User: The target is a cupin from the Rhizobium/Agrobacterium group.

Target sequence: MTADLKTVQLPIANNPGYDALQIVMLDSSNVSTHTVGASASTHVCHPSTDIVEIHVGGDTGILIGNGSVSTDAQMLDLPPGVHFYGLPDGLKTLVWKAIADDTVVKILEVR

Starting antibody Fv, with heavy (HC) and light (LC) chains each numbered sequentially: VH: EVKLVESGGGLVKPGGSLKLSCTASGIPISEYSMSWVRQIPEKRLEWVASIKIKGDIYYPDSVKGRFTISRDNVRNILYLQMSSLRSEDTALYYCARSKIFSYWGQGTLVTVSS VL: DIVMTQAAFSNPVTLGTSASISCRSTKSVEDDDGNNRLYWYLQKPGQSPQLLIYQATRRASGVPDRFSSSGSGTDFTLRISRVEAEDVGVYYCAQGITNSYTFGGGTKLEIK

Structure prediction before any mutation:
């Protein structure tokens, strides 16, 4: 029996009757805290992780990409706040670096 | 709501010492780099100390050896211990958040005079 | 080490027009990753400084898009389109390339 895949639906603004965000189950054992610095570093997710919930602290945010990223131009700006991403099969490594200052990031891995 | 409130300023004679405090609320200062920046009245801003999240500390040569930045993450207070004070240290001292000084307190005035 | 130079005054501006404020450094403020470690702050009368621009081109949270900054290396310009009364104050540039910060002397912006 395979575990049910959990999904996160992005909010849909200005459209009455649309469902808002589906909430995934919080499991504290799948939360980790990182200080993301100026040099790129990696976070390797569990092989079964399908979705990550990423809480970016600080004032200026981070750059993020997957494990195949080699340049800053291939990374996305993640401003401070809460972000959700799906992880493709076989690509469970996040690469990240701070934009302007060391940034505390919390990540919840959803399997 | 984030607040940074500085205290401990006052009048001191040259060669004296003062300890400034910055009480933070609404944020845990352990999750930010923290800095002190001073402003000579009607004049320029001058950076005086920083402490990074991981504890690395930096000073300009103008205060190195005389000033010590520290923090108490449990009480959420940033400190600046100043010693061997000189008249040119007279300024309004701000507590500032992060390496880019993204948020500033209201300042506490230090006057060094005979 | 790195000296930041600004003119002390800008010409008074008419509300709704554009203003430009220049900043020059004695050495490049570009780091090894190509990021310019240059910052802009506004100090309104009677207030603490507030961050406007970081890394030369990025607006801080809550800063209107009529504020922009350009330049690289040693020469930088803050541009304010459609100047409003609330923009009055002193504008400081600063550099932070080596974990050591220096500020310019500030440029006062006034409305006619």
């Amino acid at each position: 029996m395979t575990a049910d895949l959990k999904t996160v639906q992005l909010p849909i603004a200005n459209n009455p009757g649309y469902d808002a965000l589906q909430i995934v189950m919080l499991d504290s054992s799948n939360v980790s805290t990182h200080t993301v610095g100026a040099s790129a570093s990696t976070h390797v997710c569990h092989p079964s992780t399908d979705i990550v919930e990423i809480h970016v602290g600080g004032d200026t945010g981070i750059l993020i990409g997957n494990g195949s990223v080699s340049t800053d131009a291939q990374m996305l700006d993640l401003p401070p706040g809460v972000h959700f991403y799906g992880l493709p099969d076989g690509l469970k490594t996040l690469v990240w670096k701070a934009i302007a200052d060391d940034t505390v990031v919390k990540i919840l891995e959803v399997r | 709501e984030v607040k940074l409130v500085e205290s401990g300023g006052g009048l001191v004679k040259p060669g004296g010492s003062l300890k400034l405090s910055c009480t933070a609320s609404g944020i845990p200062i352990s999750e930010y780099s923290m800095s002190w920046v001073r402003q000579i009245p009607e004049k320029r801003l001058e950076w005086v100390a920083s402490i990074k999240i991981k504890g690395d500390i930096y000073y300009p040569d103008s205060v190195k050896g005389r000033f010590t930045i520290s923090r108490d993450n449990v009480r959420n207070i940033l400190y600046l211990q100043m010693s061997s004070l000189r008249s040119e240290d007279t300024a309004l001292y701000y507590c500032a958040r992060s390496k880019i000084f993204s948020y500033w307190g209201q300042g506490t005035l230090v006057t060094v005079s005979s | 080490d790195i000296v930041m130079t600004q003119a002390a005054f800008s010409n008074p501006v008419t509300l709704g027009t554009s203003a430009s404020i220049s900043c020059r450094s004695t050495k490049s403020v570009e780091d090894d990753d190509g990021n310019n470690r240059l910052y802009w702050y506004l100090q309104k009368p009677g207030q603490s400084p507030q961050l406007l621009i970081y890394q030369a081109t990025r607006r801080a949270s809550g800063v209107p898009d009529r504020f922009s900054s350009s330049g690289s290396g040693t020469d930088f310009t803050l541009r304010i389109s459609r100047v409003e009364a609330e923009d009055v104050g002193v504008y400081y540039c600063a550099q932070g390339i080596t974990n050591s910060y220096t500020f310019g002397g500030g440029t006062k912006l006034e409305i006619k």

Reply: All structures and effects on binding here are computed, and none has been checked by experiment.

User: What does HC I53K do?

Reply: It comes out far behind the starting design in the prediction. HC I53, in CDR-H2, rests against target T35 and D102, whereas lysine leaves the antibody with no reliable placement. A long, charged side chain probably fits this spot poorly, despite the nearby aspartate.

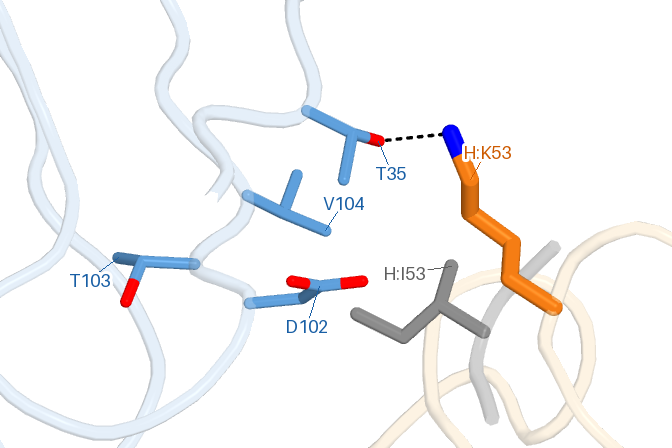
HC I53K, with the old side chain gray, the new one orange and target T35, D102, T103 and V104 blue. Each close-up shows one of several predicted models, with close polar atoms joined by dashes; the text counts only contacts that most of the models share.

User: What about LC R37Y?

Reply: The prediction is about level, so the starting sequence remains the working design. In CDR-L1, arginine only grazes target I99 and A100, and tyrosine makes no lasting contact. A hydrogen bond appears between HC S98 and target D59, without a net benefit.

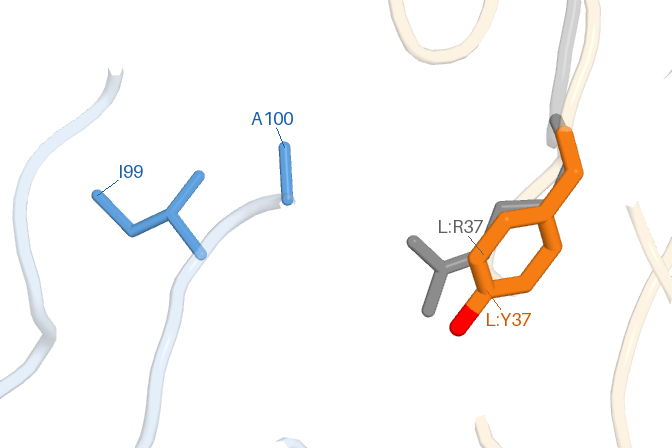
LC R37Y beside target I99 and A100.

User: And HC S102M?

Reply: The modelled interaction hardly changes, and serine stays. Methionine keeps this CDR-H3 position against target D59 but gives up serine's hydrogen bond. Shifts elsewhere, including a new salt bridge from HC K52 to target D102, may compensate.

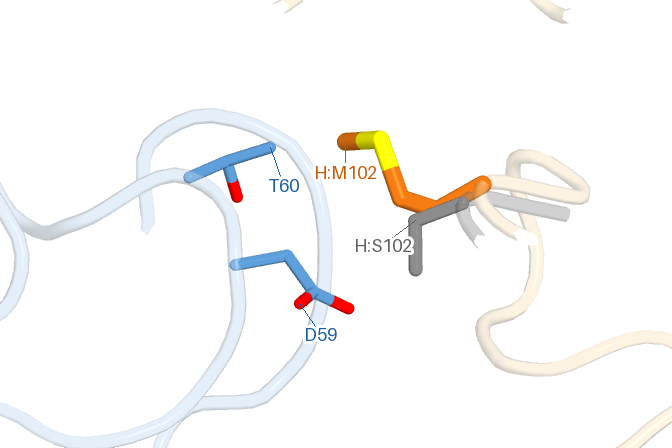
HC S102M with target D59 and T60.

User: How does HC I100Y fare?

Reply: The modelled interaction gets much weaker. HC I100, in CDR-H3, lies against target T60, and the tyrosine candidate has no dependable binding pose. The aromatic ring may need more room than this site offers.

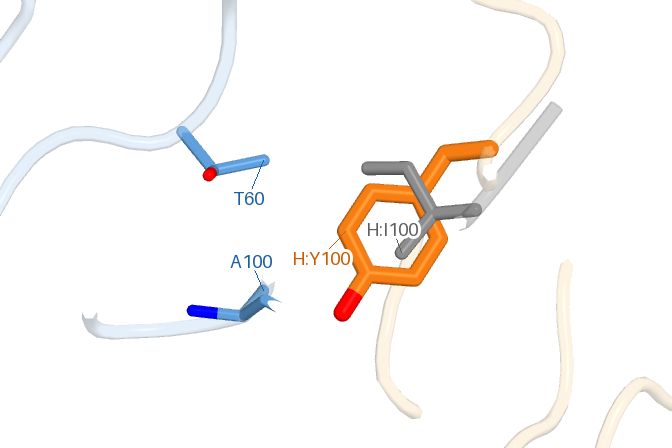
HC I100Y near target T60 and A100.

User: What happens with HC I29L?

Reply: It roughly ties with the working design in the prediction and is not kept. Neither side chain at this CDR-H1 position touches the target consistently, which probably explains why the swap matters so little.

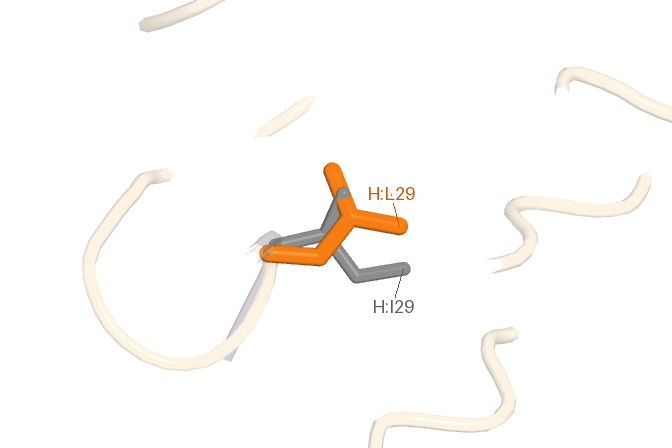
HC I29L, with no target residue close enough to draw.

User: What about HC K99N?

Reply: Predicted binding stays about the same, so asparagine is not adopted. HC K99, in CDR-H3, sits against target D101 and makes a backbone hydrogen bond with it. Asparagine preserves both contacts and adds another hydrogen bond to that aspartate, apparently of little net value.

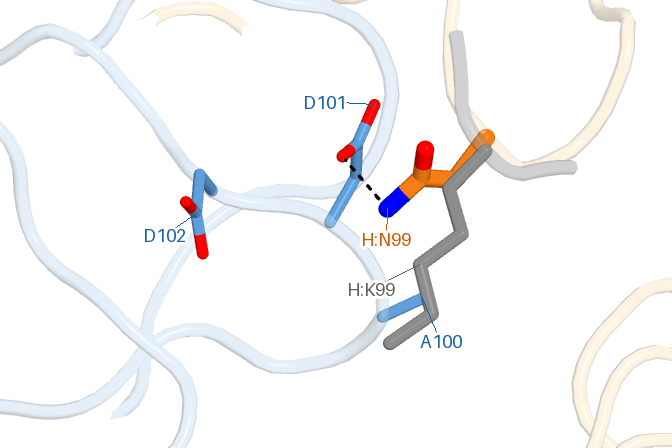
HC K99N alongside target A100, D101 and D102.

User: And HC K99R?

Reply: This candidate comes out ahead in the prediction and becomes the working design. Arginine keeps lysine's contacts with target D101 and adds a salt bridge. Its broad guanidinium group may engage the carboxylate better than lysine's amine or asparagine's neutral amide.

Other contacts move too. HC K52 pairs with target D102, HC I100 shifts from target T60 to A100, LC Q55 loses its packing against target I99, and LC D33 approaches the like-charged target D72.

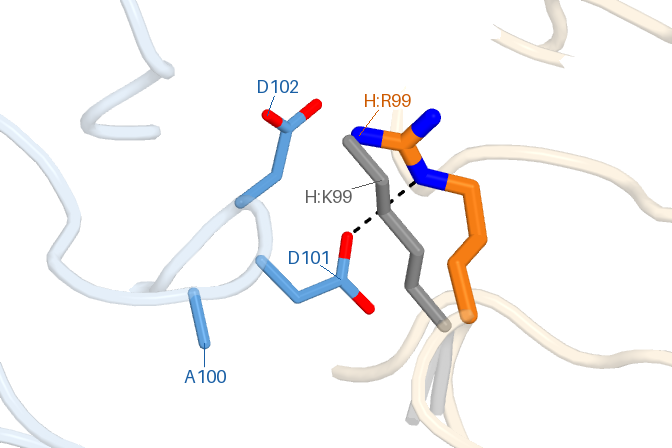
HC K99R alongside target A100, D101 and D102.

User: What does LC R37W do on that background?

Reply: It leaves the modelled interaction essentially unchanged, and the working design stands. Tryptophan settles against target A100, which arginine only brushes. That gain may be offset elsewhere, as HC K52 loses its salt bridge and HC I53 leaves target T35.

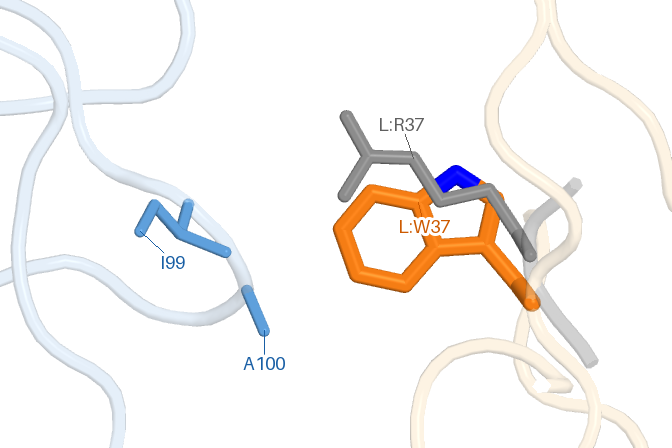
LC R37W beside target I99 and A100.

User: How about HC S33Y?

Reply: It falls behind in the prediction. Serine in CDR-H1 hydrogen bonds to target D101, while tyrosine scarcely touches that residue. Both carry a hydroxyl, but the ring probably holds it too far out to make the same bond.

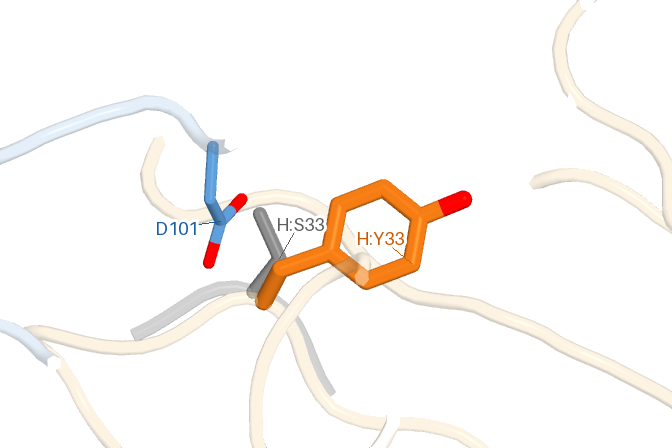
HC S33Y with target D101.

User: What about HC I53T?

Reply: The modelled interaction gets weaker, so isoleucine stays. Threonine trades the packing against target T35 and D102 for a hydrogen bond to D102, and the HC K52 salt bridge disappears. Together with the lysine result, this suggests that the site prefers a nonpolar side chain of the right shape to a polar partner.

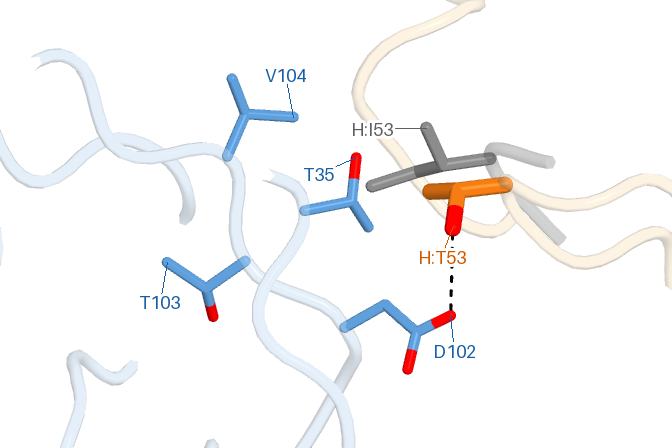
HC I53T near target T35, D102, T103 and V104.

User: What happens with HC K54Q plus LC R37W/G96D?

Reply: The modelled interaction gets stronger, and all three mutations join HC K99R in the working design. Glutamine in CDR-H2 lies against target T35, as lysine does. LC W37 again meets target A100, while LC position 96, in CDR-L3, has no stable target contact before or after. Elsewhere, HC S98 gains a hydrogen bond to target D59 and HC I100 returns to target T60.

These contacts do not readily explain the gain, since LC R37W alone produces similar ones and only draws level. At least one of the other mutations seems to matter, but their contributions cannot be separated.

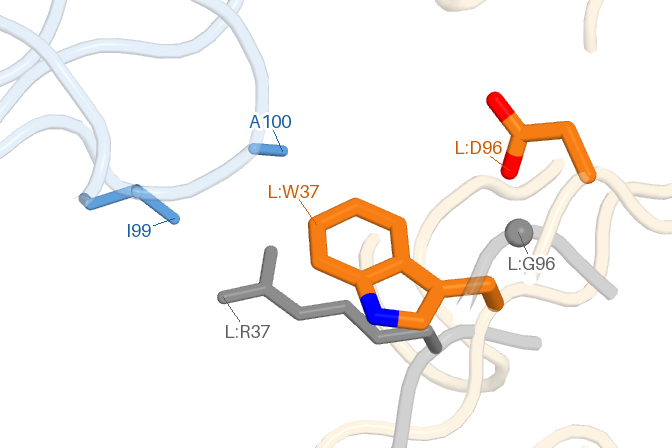
LC R37W/G96D with target I99 and A100.

User: And HC Y32E/S33E/S102R?

Reply: The prediction puts it far behind the working design. HC Y32 ordinarily rests on target G58, while HC S33 and S102 hydrogen bond to target D101 and D59, respectively. With the three mutations, no convincing pose emerges. Two glutamates facing acidic loops could cause repulsion, and arginine could crowd its site, but no single mutation can be blamed.

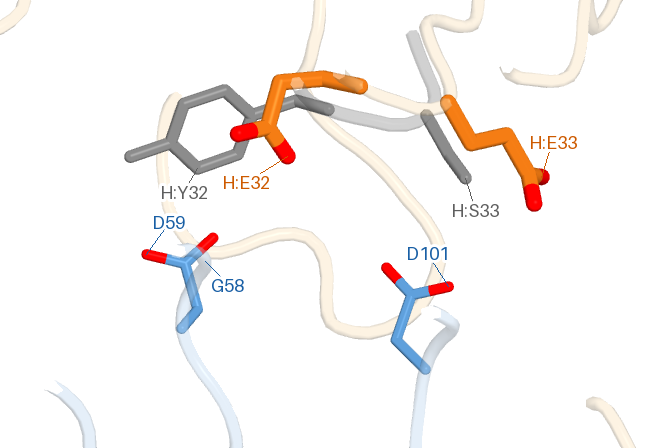
HC Y32E/S33E near target G58, D59 and D101, with the candidate laid onto the earlier design's pose.

User: What does HC S98Y do?

Reply: It makes the modelled interaction much weaker and is dropped. This CDR-H3 serine hydrogen bonds to target D59, and with tyrosine the complex has no trustworthy arrangement. There may be too little space for a ring beside the target's loops.

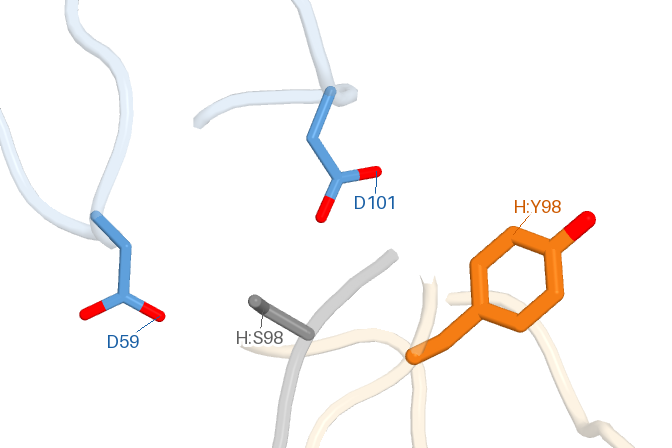
HC S98Y near target D59 and D101, with the candidate laid onto the earlier design's pose.

User: And HC S98G?

Reply: Glycine comes out ahead in the prediction and enters the working design. It gives up the hydrogen bond to target D59 and only skims target D101, so direct contacts do not account for the gain. Given the tyrosine result, a plausible inference is that less bulk, or a more flexible backbone, helps CDR-H3 fit.

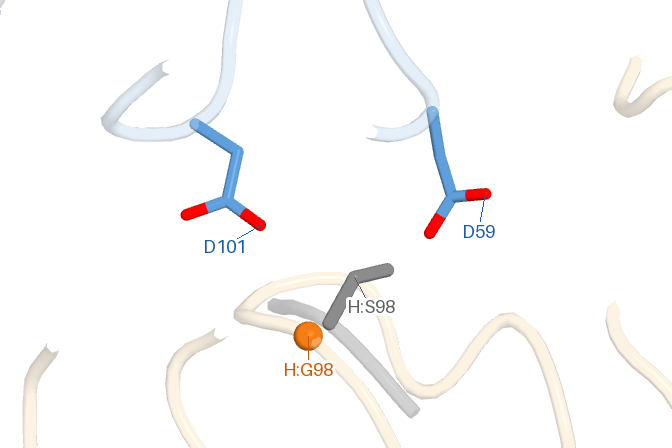
HC S98G near target D59 and D101.

User: What about HC S102A?

Reply: The prediction is about even, and serine is retained. Alanine stays against target D59 without the hydrogen bond. Methionine behaves similarly, which suggests that this bond is dispensable.

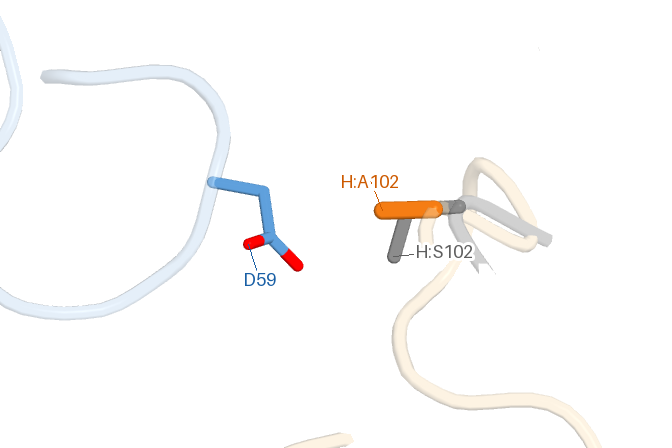
HC S102A beside target D59.

User: Which design is best overall?

Reply: It is the one carrying HC K54Q/S98G/K99R and LC R37W/G96D. It comes out far ahead of the start in the prediction, with moderate confidence in its modelled interface.

Final sequence: VH: EVKLVESGGGLVKPGGSLKLSCTASGIPISEYSMSWVRQIPEKRLEWVASIKIQGDIYYPDSVKGRFTISRDNVRNILYLQMSSLRSEDTALYYCARGRIFSYWGQGTLVTVSS VL: DIVMTQAAFSNPVTLGTSASISCRSTKSVEDDDGNNWLYWYLQKPGQSPQLLIYQATRRASGVPDRFSSSGSGTDFTLRISRVEAEDVGVYYCAQDITNSYTFGGGTKLEIK

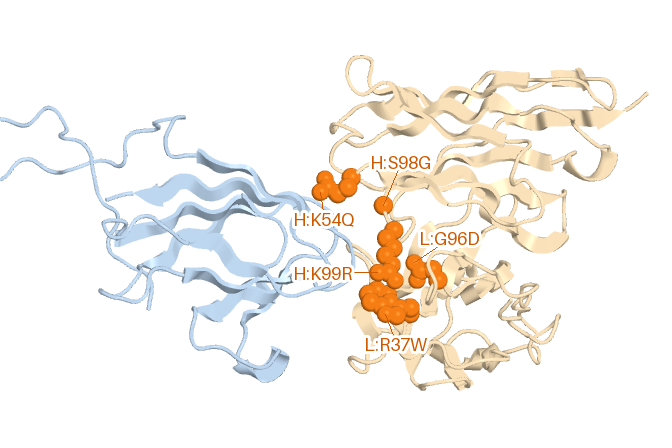
The final complex, with the target pale blue, the binder pale orange and side chains that differ from the start as orange spheres.

User: What does this target want from a binder?

Reply: The predictions favor arginines in CDR-H3 facing the target's acidic loops. HC R97 forms a salt bridge with target D59, and arginine does better than lysine or asparagine at HC 99. In the final model, HC R99 keeps its packing and backbone hydrogen bond with target D101 but not its salt bridge, so that pairing is an uncertain explanation.

They also favor branched, nonpolar packing, with HC I53 against target T35, D102 and V104, and HC I100 against target T60. Around these, HC E31, Y32 and Q54 meet target V104, G58 and T35, respectively, while LC W37, Y54, Q55 and R58 cover the patch at target I99 and A100.

Small residues are preferred near target D101, with glycine the best of those tried at HC 98 and serine ahead of tyrosine at HC 33. HC 102 is more tolerant, accepting serine, alanine or methionine. The predictions argue against tyrosine at HC 33, 98 or 100, against lysine or threonine at HC 53 and, more tentatively, against extra negative charge in CDR-H1 facing the target's aspartates.